The nanobody covered a surface of the bacterial DUF3846 domain-containing protein built around a β-strand, with a hydrophobic patch and several aspartates alongside. In the starting design, CDR3 lay against the strand and reached both features, while CDR2 extended toward the target's C-terminus. All structures and outcomes described here were computed from predicted interfaces, and none was measured.

Target sequence: MPSGQTKILRTDGTEEIINRKVPWTELETILNCDCFDTVNLHDGHVMLVDDNGIADAKQINHKATDLYHGVCRPGTTFPIVGDVAIVWDEDFA

Starting nanobody sequence: QVQLQESGGGLVMTGGSLRLSCAVSGRDIDTLSMAWFRQAPGKEREFVSGMFWDSPKTYSADSVKDRFTISRDKTKNTVYLQMNSLKPEDTAVYYCAADGSPPGFIRRRAERYDYWGQGTQVTVSS

Computed backbone of the complex, before any changes:
Amino acid sequence: MPSGQTKILRTDGTEEIINRKVPWTELETILNCDCFDTVNLHDGHVMLVDDNGIADAKQINHKATDLYHGVCRPGTTFPIVGDVAIVWDEDFA
Amino acid sequence: QVQLQESGGGLVMTGGSLRLSCAVSGRDIDTLSMAWFRQAPGKEREFVSGMFWDSPKTYSADSVKDRFTISRDKTKNTVYLQMNSLKPEDTAVYYCAADGSPPGFIRRRAERYDYWGQGTQVTVSS
Repeated sequence: MPSGQTKILRTDGTEEIINRKVPWTELETILNCDCFDTVNLHDGHVMLVDDNGIADAKQINHKATDLYHGVCRPGTTFPIVGDVAIVWDEDFA
Repeated sequence: QVQLQESGGGLVMTGGSLRLSCAVSGRDIDTLSMAWFRQAPGKEREFVSGMFWDSPKTYSADSVKDRFTISRDKTKNTVYLQMNSLKPEDTAVYYCAADGSPPGFIRRRAERYDYWGQGTQVTVSS
């Protein structure tokens, strides 16, 4: 994904590309959350995850979970839930 | 049992620098998401800076971005906060925190962290 783009990865497996940097507060609205956790994807991108997603009983995001497990220590089982944003590391920091 | 011990706080003049240390015992820092929080009098604890457990990548609050740097020394099992260009607004008790639940997350909410140090006072005078 090129710099200056934002990918939204939904729990139903659909992906959306927003052809601009999306401000933090707008991302909160898009992903229906009030606080993000940050996960390093180690390819120049980070994944933004709803901090409250599990407490709010959001659905498992299977594609996002696969991405997360692909960069974790072997044996990690923690799921990613809710819709996520994937952004270029430089655009987010 | 995980224990965190902060040190390095003190009184410093505006524009000065301090380096805080957080010695971690009971668990390898490569298995913990580590962060610094601070609490000024009458305020809630706020996120300062966090570090992925096995990556040089870090994230900091906007108010300290470009002035504070989190780092770690795996051989000493210690996390640091280098604070430069200090301002009176930085006066607070600084806490080291650790989260052992999901690996690889930097969490910005204090409630997500399982382990806390006792805090170290940083006072920035005019």

Residues are numbered sequentially along each chain, without an antibody numbering scheme. Each mutant was made from and compared with the reference, meaning the best design up to that point.

The I106->P mutant was predicted to bind far more weakly than the starting design. In CDR3, I106 had made a backbone-to-backbone hydrogen bond with target T38, and the mutant could not be placed reliably on the target. Proline has no amide hydrogen and restricts the backbone, so it probably disrupted this pairing.

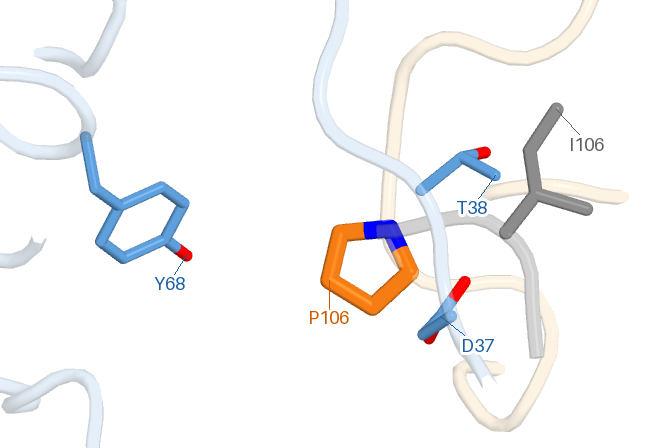
I106->P near target D37, T38 and Y68, with the old side chain in gray, the new one in orange and target residues in blue. Throughout, dashed lines are the polar contacts of just the one model drawn; the text counts only contacts that most of the models share.

For F52->L in CDR2, the predicted effect on binding was unfavorable. The phenylalanine had rested against target T38, V39 and N40, and no dependable binding mode emerged with leucine. The smaller side chain may have covered the strand less well while the surrounding binder residues stayed the same.

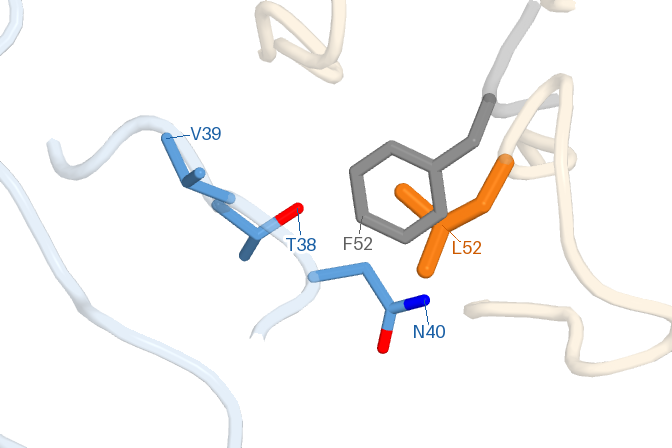
F52->L beside target T38, V39 and N40.

Together, S55->D, F105->V, I106->L and R107->P were predicted to reduce affinity sharply. Binder S55 had hydrogen-bonded to target N40, F105 had sat among target D37, V39, V49, Y68, F78 and I80, and R107 had formed salt bridges with target D37 and D51. The mutant's placement was uncertain. Losing the ring and the positive charge were plausible causes, but neither was isolated.

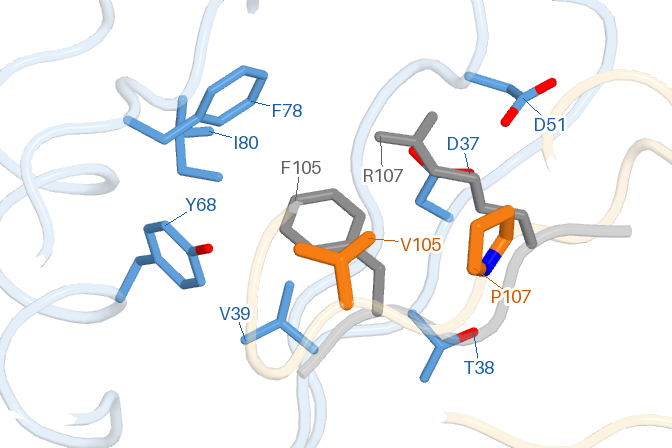
F105->V and R107->P with target D37, V39, D51, Y68, F78 and I80.

Grafting R107->D onto the reference greatly loosened its modelled grip. No trustworthy complex was obtained, but the substitution put a negative charge where arginine had paired with target D37 and D51, so attraction likely became repulsion.

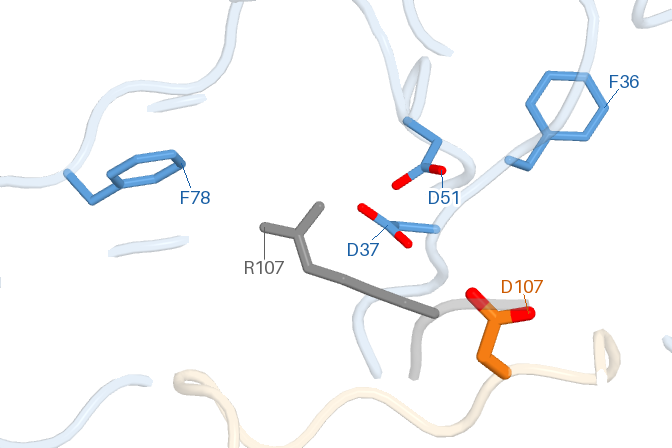
R107->D near target F36, D37, D51 and F78.

The mutant carrying T58->S and Y59->F was predicted to bind more strongly, and it replaced the starting design as the reference. Position 58 in CDR2 made no lasting contact with either side chain. Binder Y59 had touched target T38, V46, F92 and A93, whereas F59 lay against target W24 and F92. Without its hydroxyl, the ring may have settled better among these aromatics, although an indirect effect of S58 was also possible.

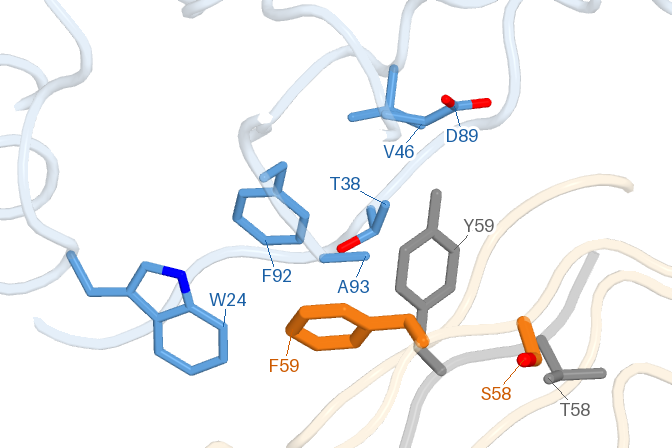
Y59->F and T58->S with target W24, T38, V46, F92 and A93.

For I106->L alone, the computed verdict was favorable, and leucine was carried forward. It kept the backbone pairing with target T38 and added a further hydrogen bond from its backbone to that residue, while binder K57 lost contact with target N40. Leucine branches farther from the main chain than isoleucine does, which may have let the loop fit the strand more closely.

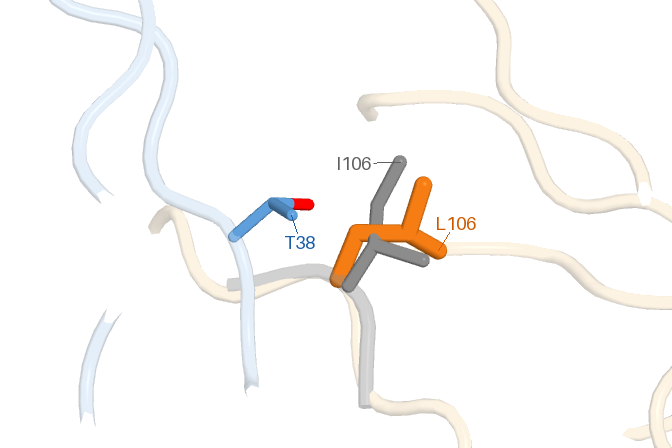
I106->L beside target T38.

Compared with this reference, the combination of F52->Y, F59->T, G104->P and L106->Y was predicted to reduce affinity greatly. It removed the ring that had met target W24 and F92 and altered three residues along the target strand, including G104, which had only grazed it. Proline could have stiffened CDR3 unhelpfully, but with no reliable placement the cause remained open.

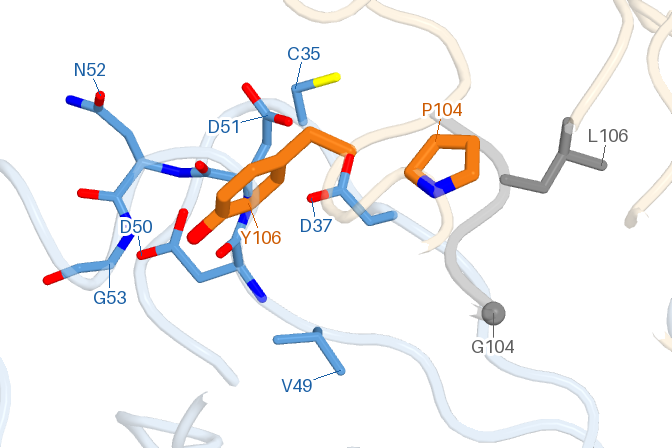
L106->Y and G104->P, overlaid on the earlier design's pose, near target C35, D37, V49, D51 and N52.

Introducing D54->Y and R109->S loosened the predicted grip. Binder D54 had hydrogen-bonded to target H42, while tyrosine found no stable partner. R109 in CDR3 had formed salt bridges with target D34 and D51, whereas serine offered only a hydrogen bond to D51, and binder E111 now lay near that same acid. Poorer charge matching probably contributed, alongside the loss in CDR2.

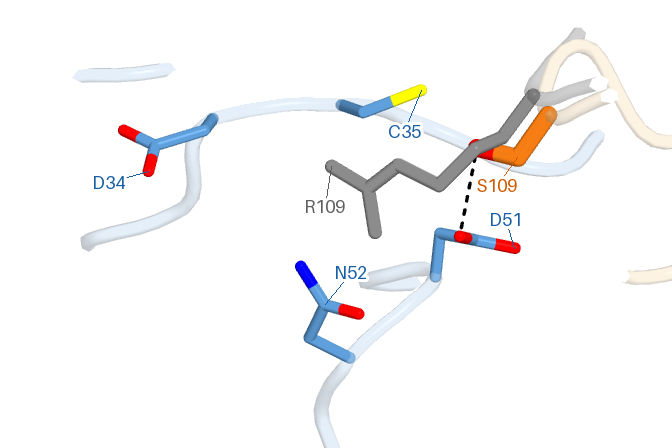
R109->S with target D34, C35, D51 and N52.

A mutant with F52->T, F105->I, L106->R and R108->L was predicted to bind far more weakly. Its position on the target was unresolved. In the reference, binder R108 had leaned on target W24 and C35, paired with E28 and hydrogen-bonded to the F36 backbone. Leucine cannot supply those polar interactions, and isoleucine at 105 would cover less of the hydrophobic patch, so several losses may have added up.

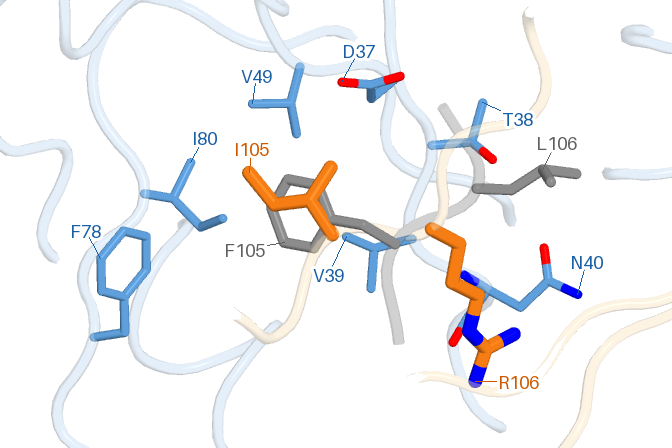
F105->I and L106->R with target D37, T38, V39, V49, F78 and I80.

With R107->N and R109->Q, the predicted verdict was strongly unfavorable. The arginines had between them engaged target D34, D37 and D51, and the mutant yielded no convincing complex. Amides can still hydrogen-bond, which suggested that this acidic patch needed charge and reach as well as polarity.

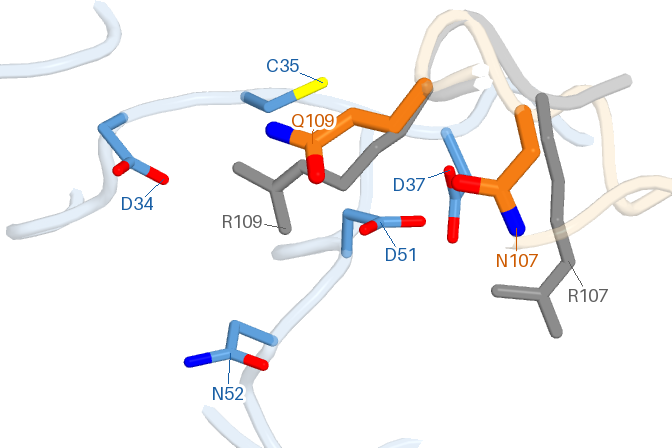
R109->Q and R107->N, overlaid on the earlier design's pose, with target D34, C35, D37, D51 and N52.

The set D54->T, F59->W, P102->A and R109->K was expected to lower affinity by a large margin. Binder T54 lost target H42, W59 kept target F92 but not W24, and A102 still touched target F78. Lysine at 109 paired with target D51 but no longer with D34, and binder R107 lost its own bridge to D51. Lysine may span neighboring acids less well than arginine's broad guanidinium group, though it was not tested alone.

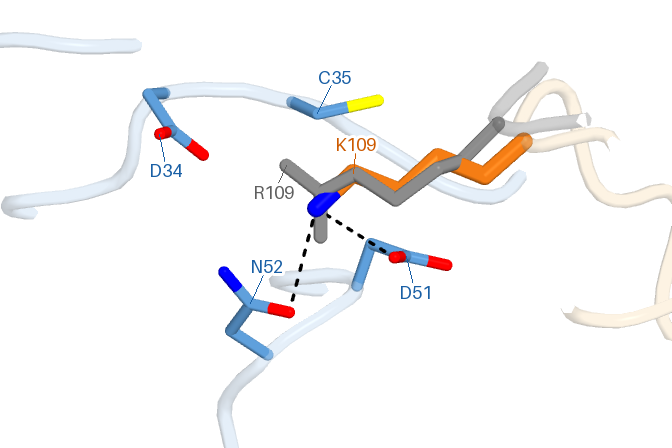
R109->K beside target D34, C35, D51 and N52.

Adding F52->Y and R109->I to the reference greatly weakened its modelled hold. Tyrosine retained the strand contacts and gained a hydrogen bond to target T38. Isoleucine still touched target C35 and D51 but could form no salt bridges, and binder D54 lost its hydrogen bond to target H42. These losses apparently outweighed the new bond.

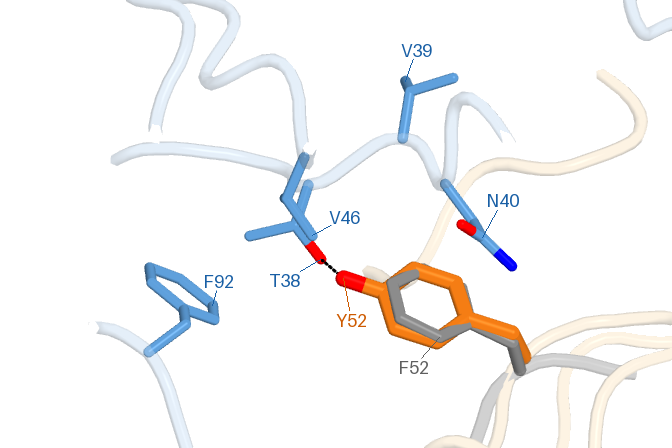
F52->Y with target T38, V39, N40, V46 and F92.

The mutant combining F52->L, F59->Y, P103->Y and L106->V was predicted to bind more weakly. Binder L52 only brushed target N40, and V106 kept just the backbone pairing with target T38. Y59 reached target T38, V46 and F92, while Y103 took over target F78 from binder P102. Elsewhere, binder W53 gained target R73, but F105 lost target V49 and R108 its bond to target F36. Thinner contact along the strand was one possible explanation.

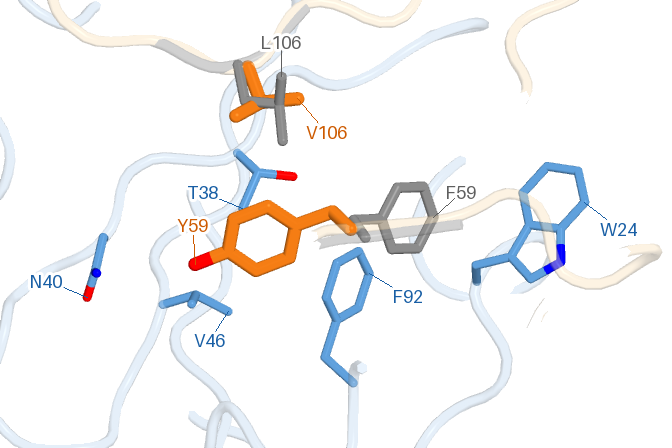
F59->Y and L106->V with target W24, T38, N40, V46 and F92.

For W53->Y with L106->Q, the computed outcome was very unfavorable, and no credible placement was found. Binder W53 had made no persistent contact in the reference, and L106 had bonded to target T38 through its backbone, which glutamine could in principle also do. The contacts did not explain the loss.

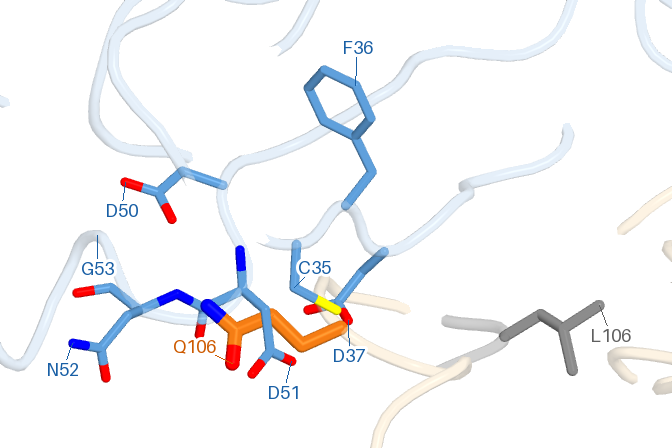
L106->Q, overlaid on the earlier design's pose, near target C35, F36, D37, D51 and N52.

L106->Y paired with R107->Q was predicted to cut affinity steeply. The mutant's contacts could not be established, but neutral glutamine could not have replaced the salt bridges to target D37 and D51. This fitted the other losses at binder position 107, without excluding a cost from the bulky tyrosine next door.

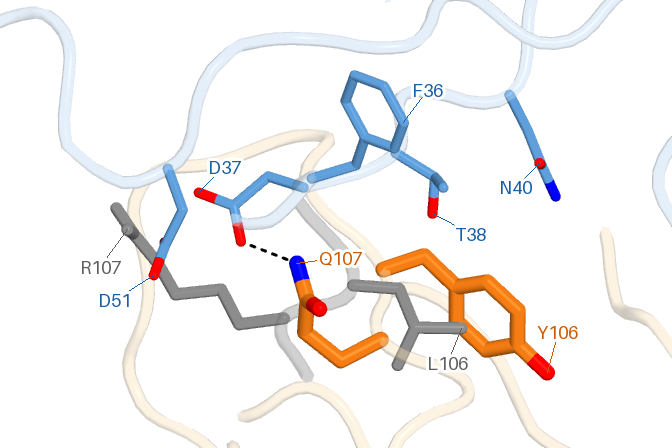
R107->Q and L106->Y with target F36, D37, T38, N40 and D51.

Grafting L106->Q and R109->F onto the reference loosened its predicted grip severely, leaving the binding mode in doubt. Phenylalanine put a nonpolar ring where arginine had met target D34 and D51, a likely mismatch. Glutamine at binder position 106 had already appeared in a poor mutant, so either substitution could have been responsible.

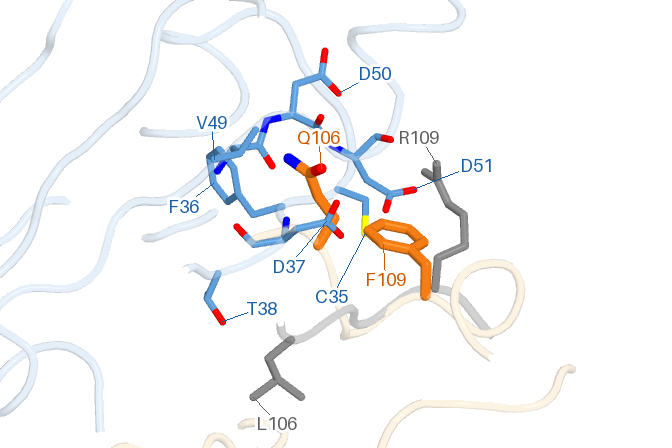
L106->Q and R109->F, overlaid on the earlier design's pose, near target C35, D37, T38 and D51.

The mutant with D28->T, F52->G, F59->Y and G104->K was predicted to bind more strongly and became the reference. In CDR3, K104 formed a new backbone-to-backbone hydrogen bond with target N40 and lay against target V71 and C72. The restored Y59 touched target T38, V46, D89 and F92 and hydrogen-bonded to N40, while framework K65 reached target A93. Neither G52 nor T28 in CDR1 made lasting contact, and binder D54, F105 and R108 lost interactions with target H42, V49 and F36, respectively. The new bonds to N40 may have compensated for the missing F52 ring, whose removal perhaps also made room for them.

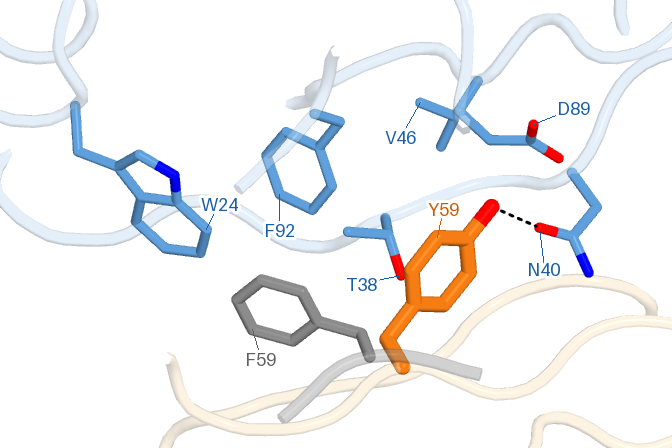
F59->Y with target W24, T38, N40, V46, D89 and F92.

For the reversion K104->G, the predicted verdict was strongly unfavorable. Glycine kept none of the contacts with target N40, V71 and C72, although binder F105 regained target V49. This isolated lysine as important in the G52 background. As it had formed no salt bridge, its value probably lay in side-chain packing and backbone geometry.

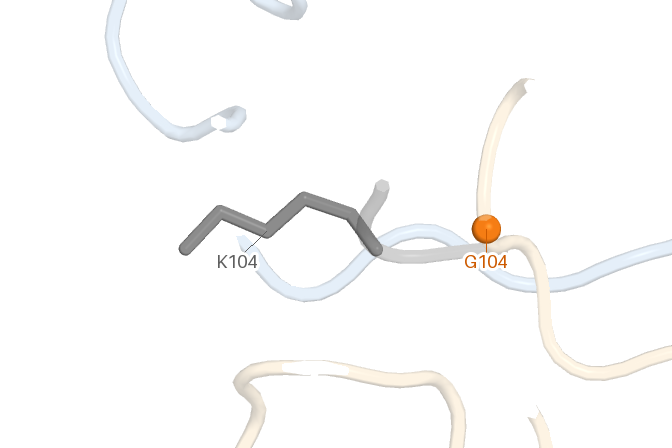
K104->G, with the old binder laid onto the new pose and no target residue near enough to draw.

Relative to the reference, D54->N, P56->Y, F105->L and L106->T were predicted to reduce affinity greatly. Binder N54 bonded to the backbone of target N40, Y56 found no stable partner, and T106 stayed paired with target T38. L105 touched target D37, T38, V39 and V49 but missed Y68, F78 and I80. Binder P103 gained packing against target Y68, while K104 lost its backbone bond to target N40. That loss and an underfilled hydrophobic patch were likely contributors.

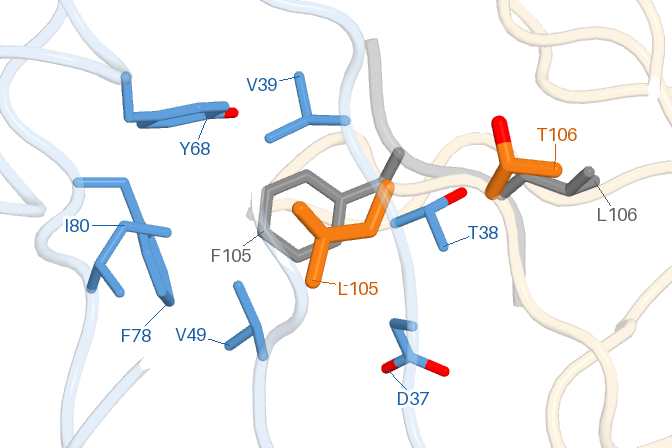
F105->L and L106->T with target T38, V39, V49, Y68, F78 and I80.

The best design overall was the reference established by D28->T, F52->G, F59->Y and G104->K. It also carried T58->S and I106->L, with position 59 back at its original tyrosine. It was predicted to bind far better than the starting design, with moderate confidence in the modelled interface.

Final nanobody sequence: QVQLQESGGGLVMTGGSLRLSCAVSGRTIDTLSMAWFRQAPGKEREFVSGMGWDSPKSYSADSVKDRFTISRDKTKNTVYLQMNSLKPEDTAVYYCAADGSPPKFLRRRAERYDYWGQGTQVTVSS

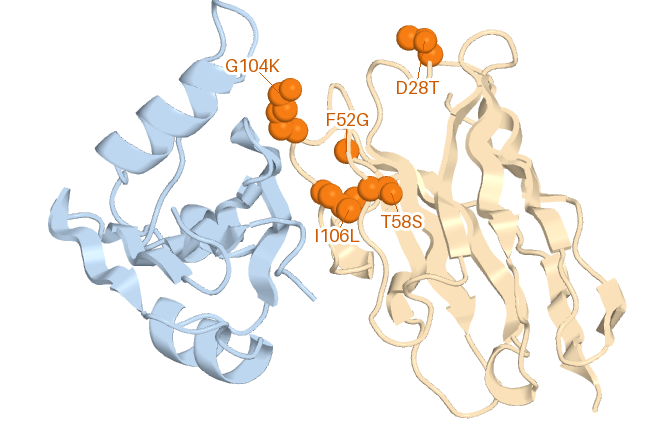
The whole final complex, with the target in pale blue, the binder in pale orange and side chains that differ from the start as orange spheres.

The predictions favored a CDR3 that paired its backbone with the target strand, through L106 at target T38 and K104 at target N40, with the long lysine also resting on target V71 and C72. They favored phenylalanine at 105 for the patch around target Y68, F78 and I80, and arginines at 107 and 109 for target D34, D37 and D51, supported by the unvaried binder R112. Positions 105 and 109 were only ever changed alongside others, so those preferences were less certain. In CDR2, tyrosine or phenylalanine at 59 suited target F92, while F52 proved dispensable only in the mutant that also brought K104 and Y59.

The changes to avoid, by these predictions, were proline at binder position 106, acidic or neutral replacements for the arginines facing the aspartates, smaller aliphatic side chains at 105, and glycine at 104 once the ring at 52 was gone.